MntR is a bacterial transcriptional regulator that senses manganese. The site considered here is a largely helical surface, with a hydrophobic patch bordered by charged side chains.

The target sequence: MAITEAVENYLETILILSKKQPDVHAIDICSYLGYSRPTVSIILKKMKDEGLVTVDNDNHIRLTDSGLEVAERIYDRHEILSEFFEFLGVDRDTAAEDACKVEHDLSPATFRLLKEHYLKISGENKGE

The starting design, a 76-residue minibinder: DSDDIADALISAFAIFAAILKALAKRNKDAGDEKKYKELKQTLKRLTKAFKKRMKKLKGDDDDDEEILFALLFALS

Predicted starting complex, target first:
């Protein structure tokens, strides 16, 4: 079954939160995304059943290796796309919002080419 | 050199705008009208930001930026 844009968004959110705090709970996801607890609970159960997250006895949410792979992929896209929008003159907050709208739709091959082009033109140079 | 930066901005815009246009068309063809409209608005914001950045880089030569933008869209 293909991983949906919604699931990818939740996985990315769990990764972002885990970088900022030691333990992630459903309420943290609710606060970050602005969704109700029942909505978040439904998706968490789906992700748990699909082997993308675990929930421990203290209700800590963690990414499995599979969930982390997806989360890191989308997170990398978000950062590169946001920076690309900013390079073109889009303000930081708008760039992040627009990156969220694009990051899920790109094929791996298209994203790889876009990332390579951006890194080349942004002035990231070795030895200089 | 402002010419090298301008060339980089033009190539970056051409690629990104073409991708956004293709994604918007794909979503329209798939019947996702909401996503189609969101991507069109994203493309419009990107185009406005690019024109403003080129104006700051080139000064008062707004016509060059609009002519180049029109050419890039015709080629995409």
């Amino acid at each position: 079954m293909a991983i949906t844009e919604a699931v990818e968004n939740y996985l990315e959110t769990i990764l972002i939160l885990s970088k900022k705090q030691p333990d992630v709970h459903a309420i943290d996801i609710c606060s970050y995304l602005g969704y109700s607890r029942p909505t978040v609970s439904i998706i968490l159960k789906k992700m748990k059943d699909e082997g993308l997250v675990t929930v421990d006895n203290d209700n800590h949410i963690r990414l499995t290796d599979s969930g982390l792979e997806v989360a890191e992929r989308i997170y990398d896209r978000h950062e590169i796309l946001s920076e690309f929008f900013e390079f073109l003159g889009v303000d930081r907050d708008t760039a992040a919002e627009d990156a969220c709208k694009v990051e899920h739709d790109l094929s791996p091959a298209t994203f790889r080419l876009l990332k390579e082009h951006y890194l080349k033109i942004s002035g990231e140079n070795k030895g200089e | 050199d402002s010419d090298d930066i301008a060339d980089a901005l033009i190539s970056a815009f051409a690629i990104f705008a073409a991708i956004l246009k293709a994604l918007a068309k794909r979503n329209k063809d798939a019947g996702d009208e909401k996503k189609y409209k969101e991507l069109k608005q994203t493309l419009k914001r990107l185009t406005k930001a690019f024109k403003k950045r080129m104006k700051k880089l080139k000064g008062d030569d707004d016509d060059d930026e609009e002519i180049l933008f029109a050419l890039l869209f015709a080629l995409s």

The binder meets the target with its first two helices. All structures and outcomes here are computed, and none has been checked by experiment. Each variant is built on, and compared with, the best design so far, called the baseline.

## Position 53

Might Arg53Lys be expected to bind more poorly? Yes, poorer binding is predicted. Arg53, in binder helix 2, hydrogen-bonds to the backbone of target Phe87. With lysine the complex cannot be modelled reliably, so the cause is unclear. Arginine stays.

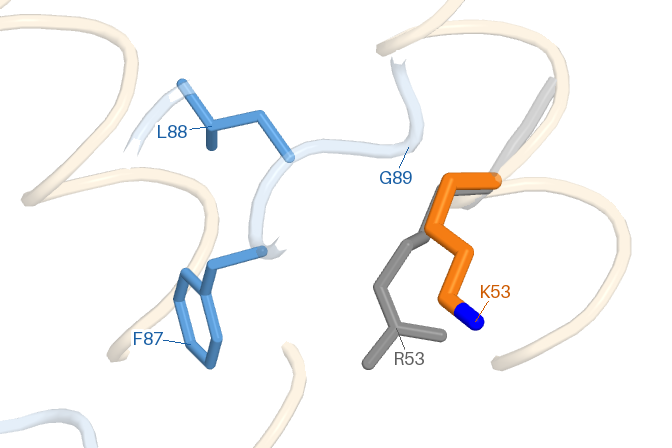
Arg53Lys, overlaid on the earlier pose, near target Phe87, Leu88 and Gly89, with the old side chain gray, the new one orange and the target blue. Here and below, any dashes link polar atoms that lie close in one sampled model; the description keeps to bonds found in a majority of the models.

## Position 39

Does Leu39Phe tend to improve or spoil predicted binding? It improves it. The helix 2 leucine only grazes target Lys101, Val102 and Asp105, whereas phenylalanine rests against the last two, its broad ring probably filling spare room. This becomes the baseline.

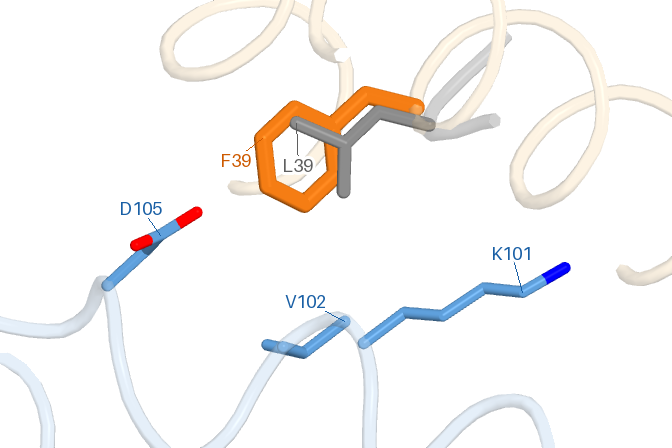
Leu39Phe beside target Lys101, Val102 and Asp105.

## Position 39 again

Is the computed effect of Phe39Val on affinity positive, negative or null? Negative. The ring's packing against target Val102 and Asp105 disappears, and valine, apparently too short, finds no lasting contact. Phenylalanine stays.

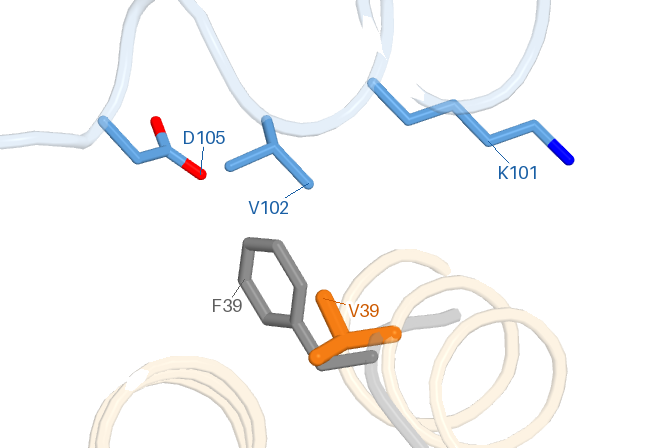
Phe39Val with target Lys101, Val102 and Asp105.

## Position 12

How should Ala12Arg rank against the baseline in predicted binding? Far below it. Ala12, in binder helix 1, nestles against target Phe84, Phe87 and Leu88. Arginine yields no trustworthy model, plausibly because a long, charged side chain cannot fit this oily spot. It is dropped.

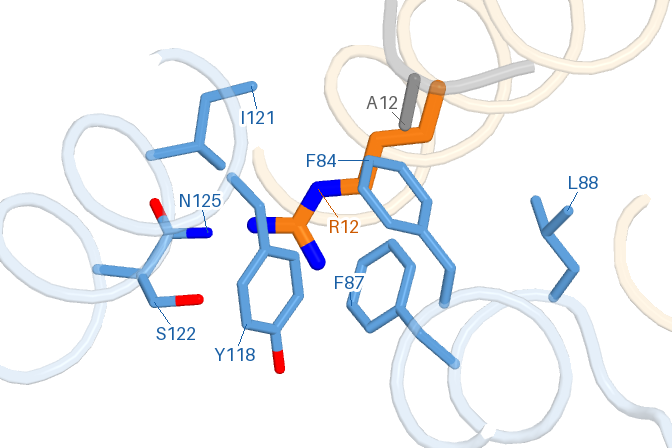
Ala12Arg among target residues including Phe84, Phe87, Leu88 and Ile121.

## Positions 4, 11 and 12

Should Asp4Asn + Ser11Glu + Ala12Glu be considered a downgrade? Yes, a predicted downgrade, and it is set aside. In helix 1, Asn4 only brushes the target, and Glu11 loses the serine's hydrogen bond to target His117. Glu12 brings a charge against target Phe84, Phe87 and Ile121. Either glutamate could be costly, but their effects cannot be separated.

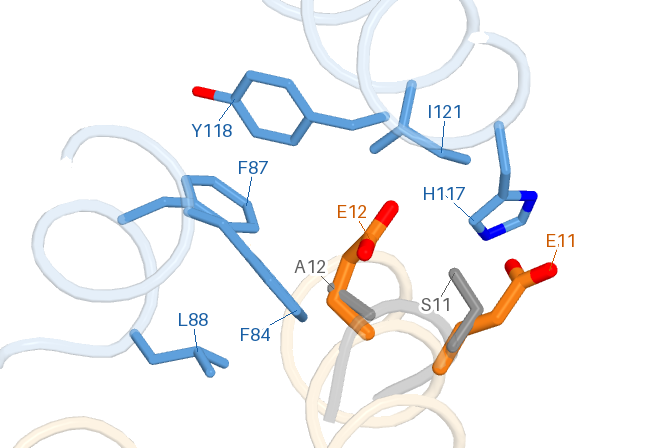
Ser11Glu and Ala12Glu near target Phe84, Phe87, His117 and Ile121.

## Position 12 again

Does Ala12Ile improve or worsen modelled binding? It worsens it. Isoleucine keeps alanine's partners and adds target Ile121, but binder Phe16 loses target Leu88, and binder Thr42 loses target Phe85. Even hydrophobic bulk seems to wedge the surfaces apart here, so alanine stays.

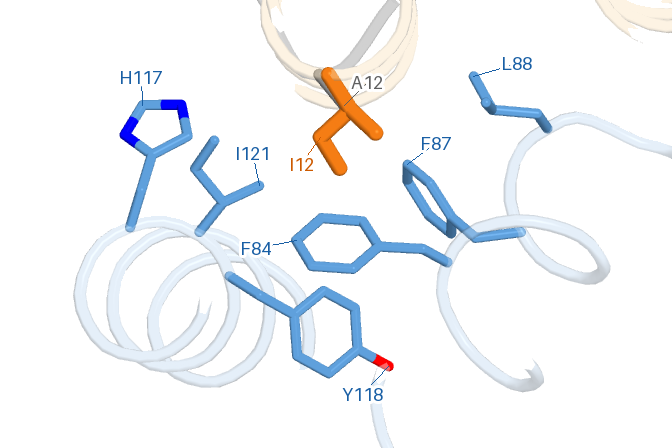
Ala12Ile beside target Phe84, Phe87, Leu88 and Ile121.

## Position 38

Might Glu38Thr be expected to weaken binding? No, it should bind better, and it becomes the baseline. The helix 2 glutamate has no stable partner, while threonine lies against target Lys101. A compact side chain may suit the lysine's hydrocarbon stem better than a mobile acid does.

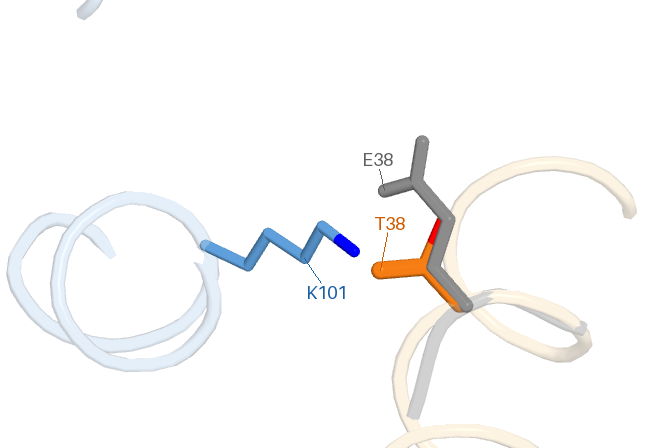
Glu38Thr next to target Lys101.

## Position 16

Does Phe16Trp tend to help or harm predicted binding? It seems to do neither. Phe16, in helix 1, sits among target Leu81, Phe84, Phe85 and Leu88. Tryptophan also reaches target Val102 and Leu114, but binder Ala12 and Thr42 give up some packing, perhaps cancelling the gain. The baseline stands.

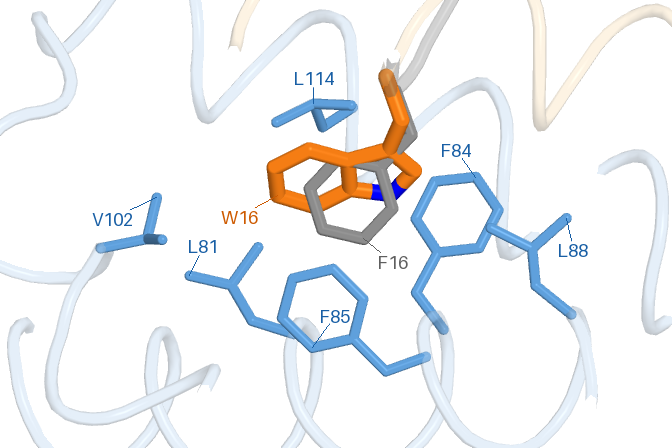
Phe16Trp among target Leu81, Phe84, Phe85, Leu88, Val102 and Leu114.

## Position 16 again

Is the predicted effect of Phe16Met positive, negative or null? Positive, and methionine is carried forward. It keeps target Phe84 and Phe85 and trades Leu81 and Leu88 for Leu114. The contacts alone do not explain the gain, though a flexible chain may settle into this pocket more easily than a rigid ring.

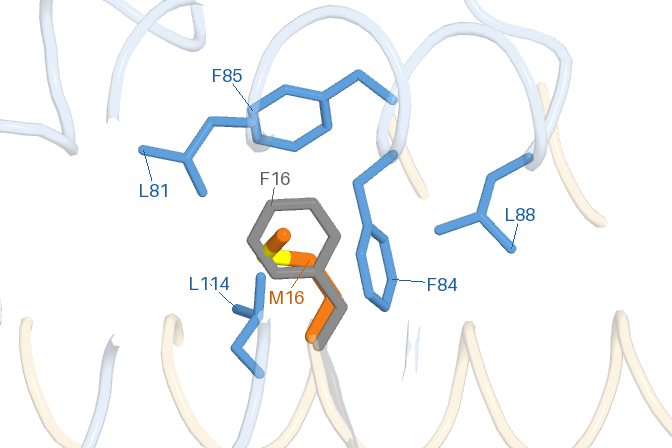
Phe16Met with target Leu81, Phe84, Phe85, Leu88 and Leu114.

## Positions 16, 39 and 49

Where should Met16Phe + Phe39Ile + Ala49Val rank in computed binding? Far below the baseline, which stands. Phe16 regains target Leu81, but Ile39 loses target Val102 and hardly reaches Asp105. Val49, in helix 2, meets target Gly89 and Val90 just as alanine does. Two earlier gains are undone together, which probably contributes, though valine's share is unknown.

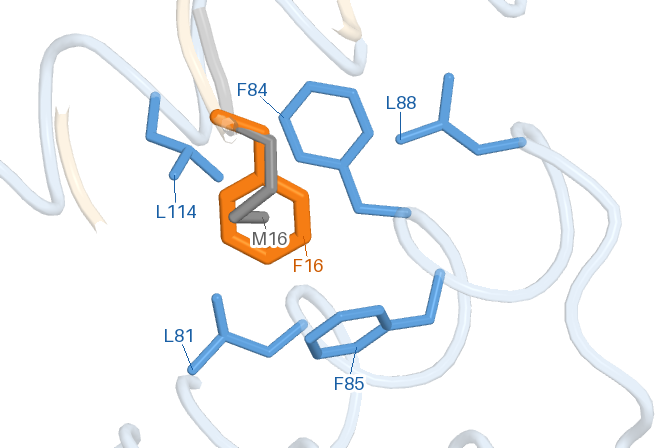
Met16Phe among target Leu81, Phe84, Phe85, Leu88 and Leu114.

## Positions 5, 8 and 20

Is Ile5Ala + Ala8Val + Leu20Phe a step down from the baseline? Yes, weaker binding is expected, and it is dropped. In helix 1, Ala5 loses a faint contact with target Asn125, Val8 keeps target Phe87 and Ile121, and Phe20 packs against target Phe85 and Val102, where leucine only skims Val102. Binder Ala12, Thr42 and Leu46 all lose packing, suggesting crowding, though no single replacement can be blamed.

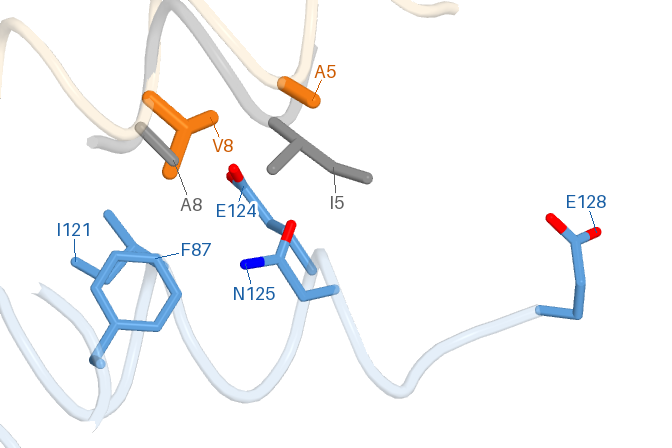
Ala8Val and Ile5Ala near target Phe87, Ile121 and Asn125.

## Positions 4, 12 and 53

Does Asp4Arg + Ala12Gly + Arg53Lys improve or worsen predicted binding? It improves it, and all three enter the baseline. Arg4 loses the aspartate's faint touch on target Asn125, while Lys53 keeps arginine's contacts with target Gly89 and the Phe87 backbone. Gly12 touches the patch more lightly than alanine, and binder Met16 gains target Leu81 and Leu88.

Glycine may let helix 1 settle closer, but it is not tested alone. Since Arg53Lys by itself scores worse in the starting design, context evidently matters.

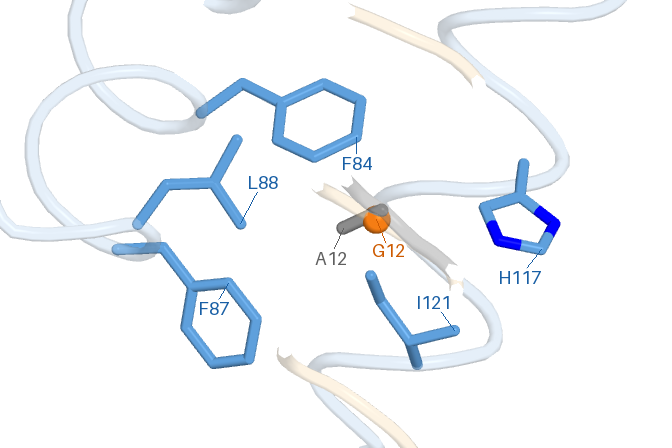
Ala12Gly beside target Phe84, Phe87, Leu88, His117 and Ile121.

## Position 9

Might Leu9Thr be expected to bind more poorly? No, binding should be similar. The smaller helix 1 side chain loses target Phe87 but keeps Leu88, suggesting that leucine's full reach is not essential. Leucine remains.

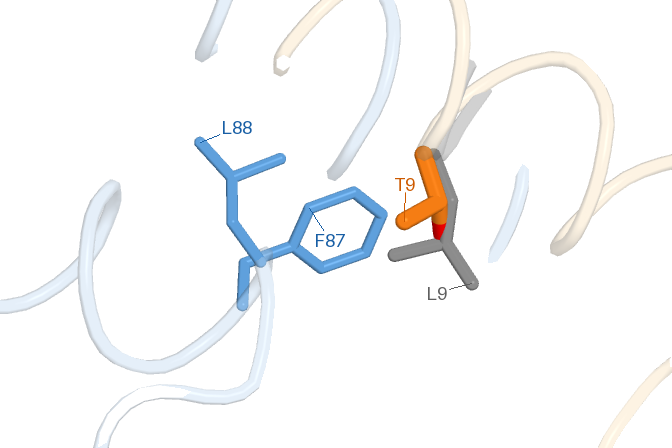
Leu9Thr with target Phe87 and Leu88.

## Position 13

Does Phe13Thr tend to strengthen or spoil modelled binding? Apparently neither. Both side chains only graze target Leu88 from helix 1, so the ring likely adds little to the interface. The baseline is unchanged.

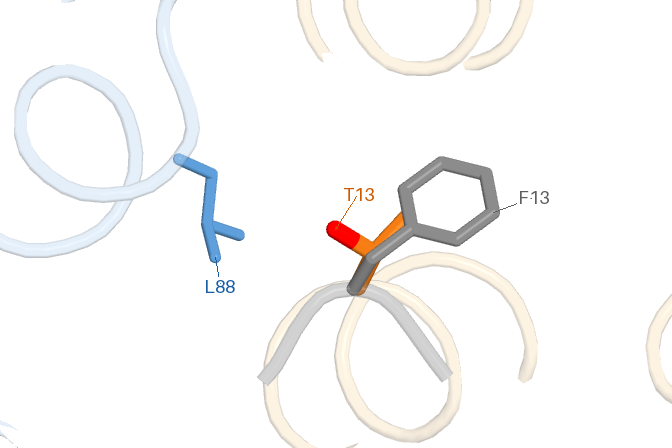
Phe13Thr near target Leu88.

## Position 26

Is the computed effect of Arg26Tyr positive, negative or null? Null. The helix 1 arginine is only marginally in touch with target Asp105, and tyrosine has no stable partner, so there seems little to lose. Arginine stays.

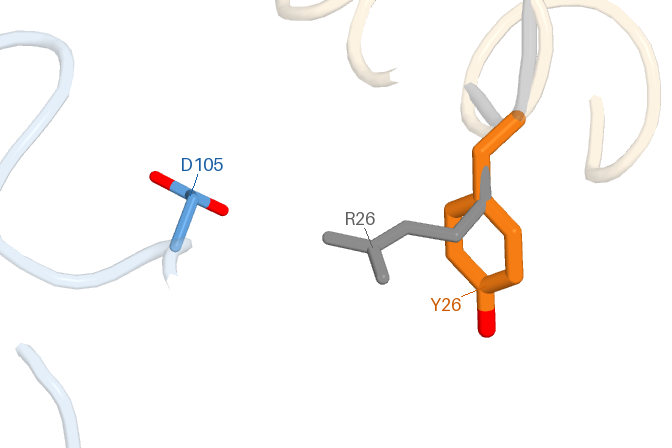
Arg26Tyr near target Asp105.

## Positions 8, 12 and 35

How should Ala8Ser + Gly12Pro + Lys35Thr rank in predicted binding? Far below the baseline, and it is discarded. Ser8 swaps packing on target Phe87 and Ile121 for a hydrogen bond to Asn125. Pro12 presses on target Phe84, Leu88 and His117, and proline tends to distort helices. In helix 2, Thr35 loses the lysine's salt bridges to target Glu5 and Asp105. Any of these could contribute.

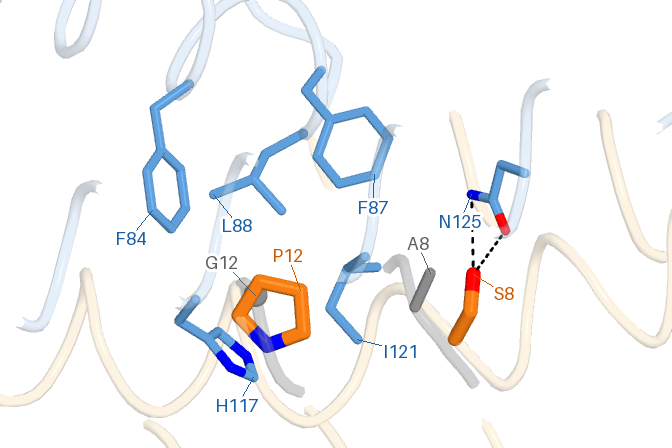
Gly12Pro and Ala8Ser among target Phe84, Phe87, Leu88, His117, Ile121 and Asn125.

## Position 35

Should Lys35Met count as a downgrade? Yes, a predicted downgrade. Methionine has similar length but no charge, and merely brushes target Lys101 and Asp105. The lost salt bridges to target Glu5 and Asp105 are the likely cause, and lysine stays.

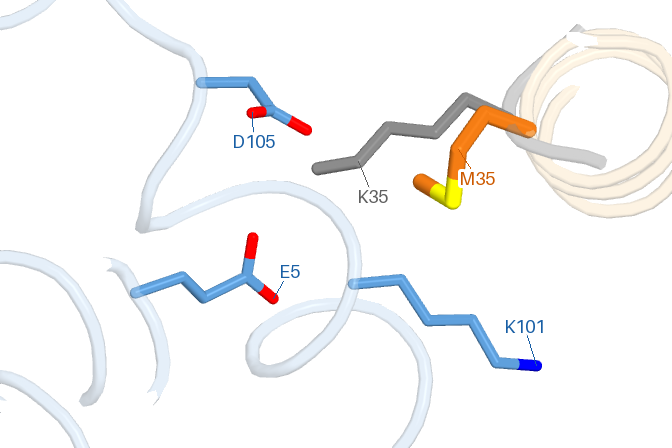
Lys35Met with target Glu5, Lys101 and Asp105.

## What the target wants

The best design carries Asp4Arg + Ala12Gly + Phe16Met + Glu38Thr + Leu39Phe + Arg53Lys, and is predicted to bind far better than the start, with a confidently modelled interface.

Its sequence: DSDRIADALISGFAIMAAILKALAKRNKDAGDEKKYKTFKQTLKRLTKAFKKKMKKLKGDDDDDEEILFALLFALS

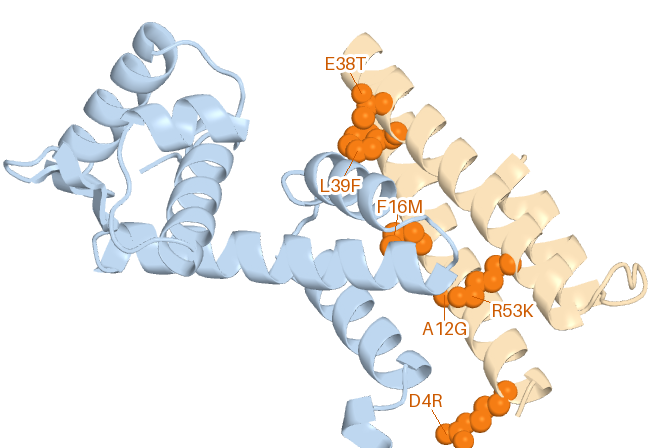
The final complex, with the target pale blue, the binder pale orange and side chains that differ from the start as orange spheres.

On helix 1, the predictions favor a close fit to the target's hydrophobic patch around Phe84, Phe85 and Leu88: flexible methionine at binder position 16 and a tiny residue at 12. The best design also keeps Ala8 against target Phe87 and Ser11 hydrogen-bonded to target His117, though neither is changed alone. Binder positions 9, 13 and 26 tolerate the replacements tried.

On helix 2, they favor a positive charge at 35 for target Glu5 and Asp105, threonine at 38 against target Lys101, and an aromatic ring at 39 over target Val102. Binder Thr42, Leu46 and Ala49 continue the packing, Arg45 pairs with target Asp98, and a basic residue at 53 reaches the target's Phe87 backbone.

The predictions argue against bulk or charge at binder position 12, shortening 39 and neutralizing 35. Extra contacts seem to help little when they cost packing elsewhere.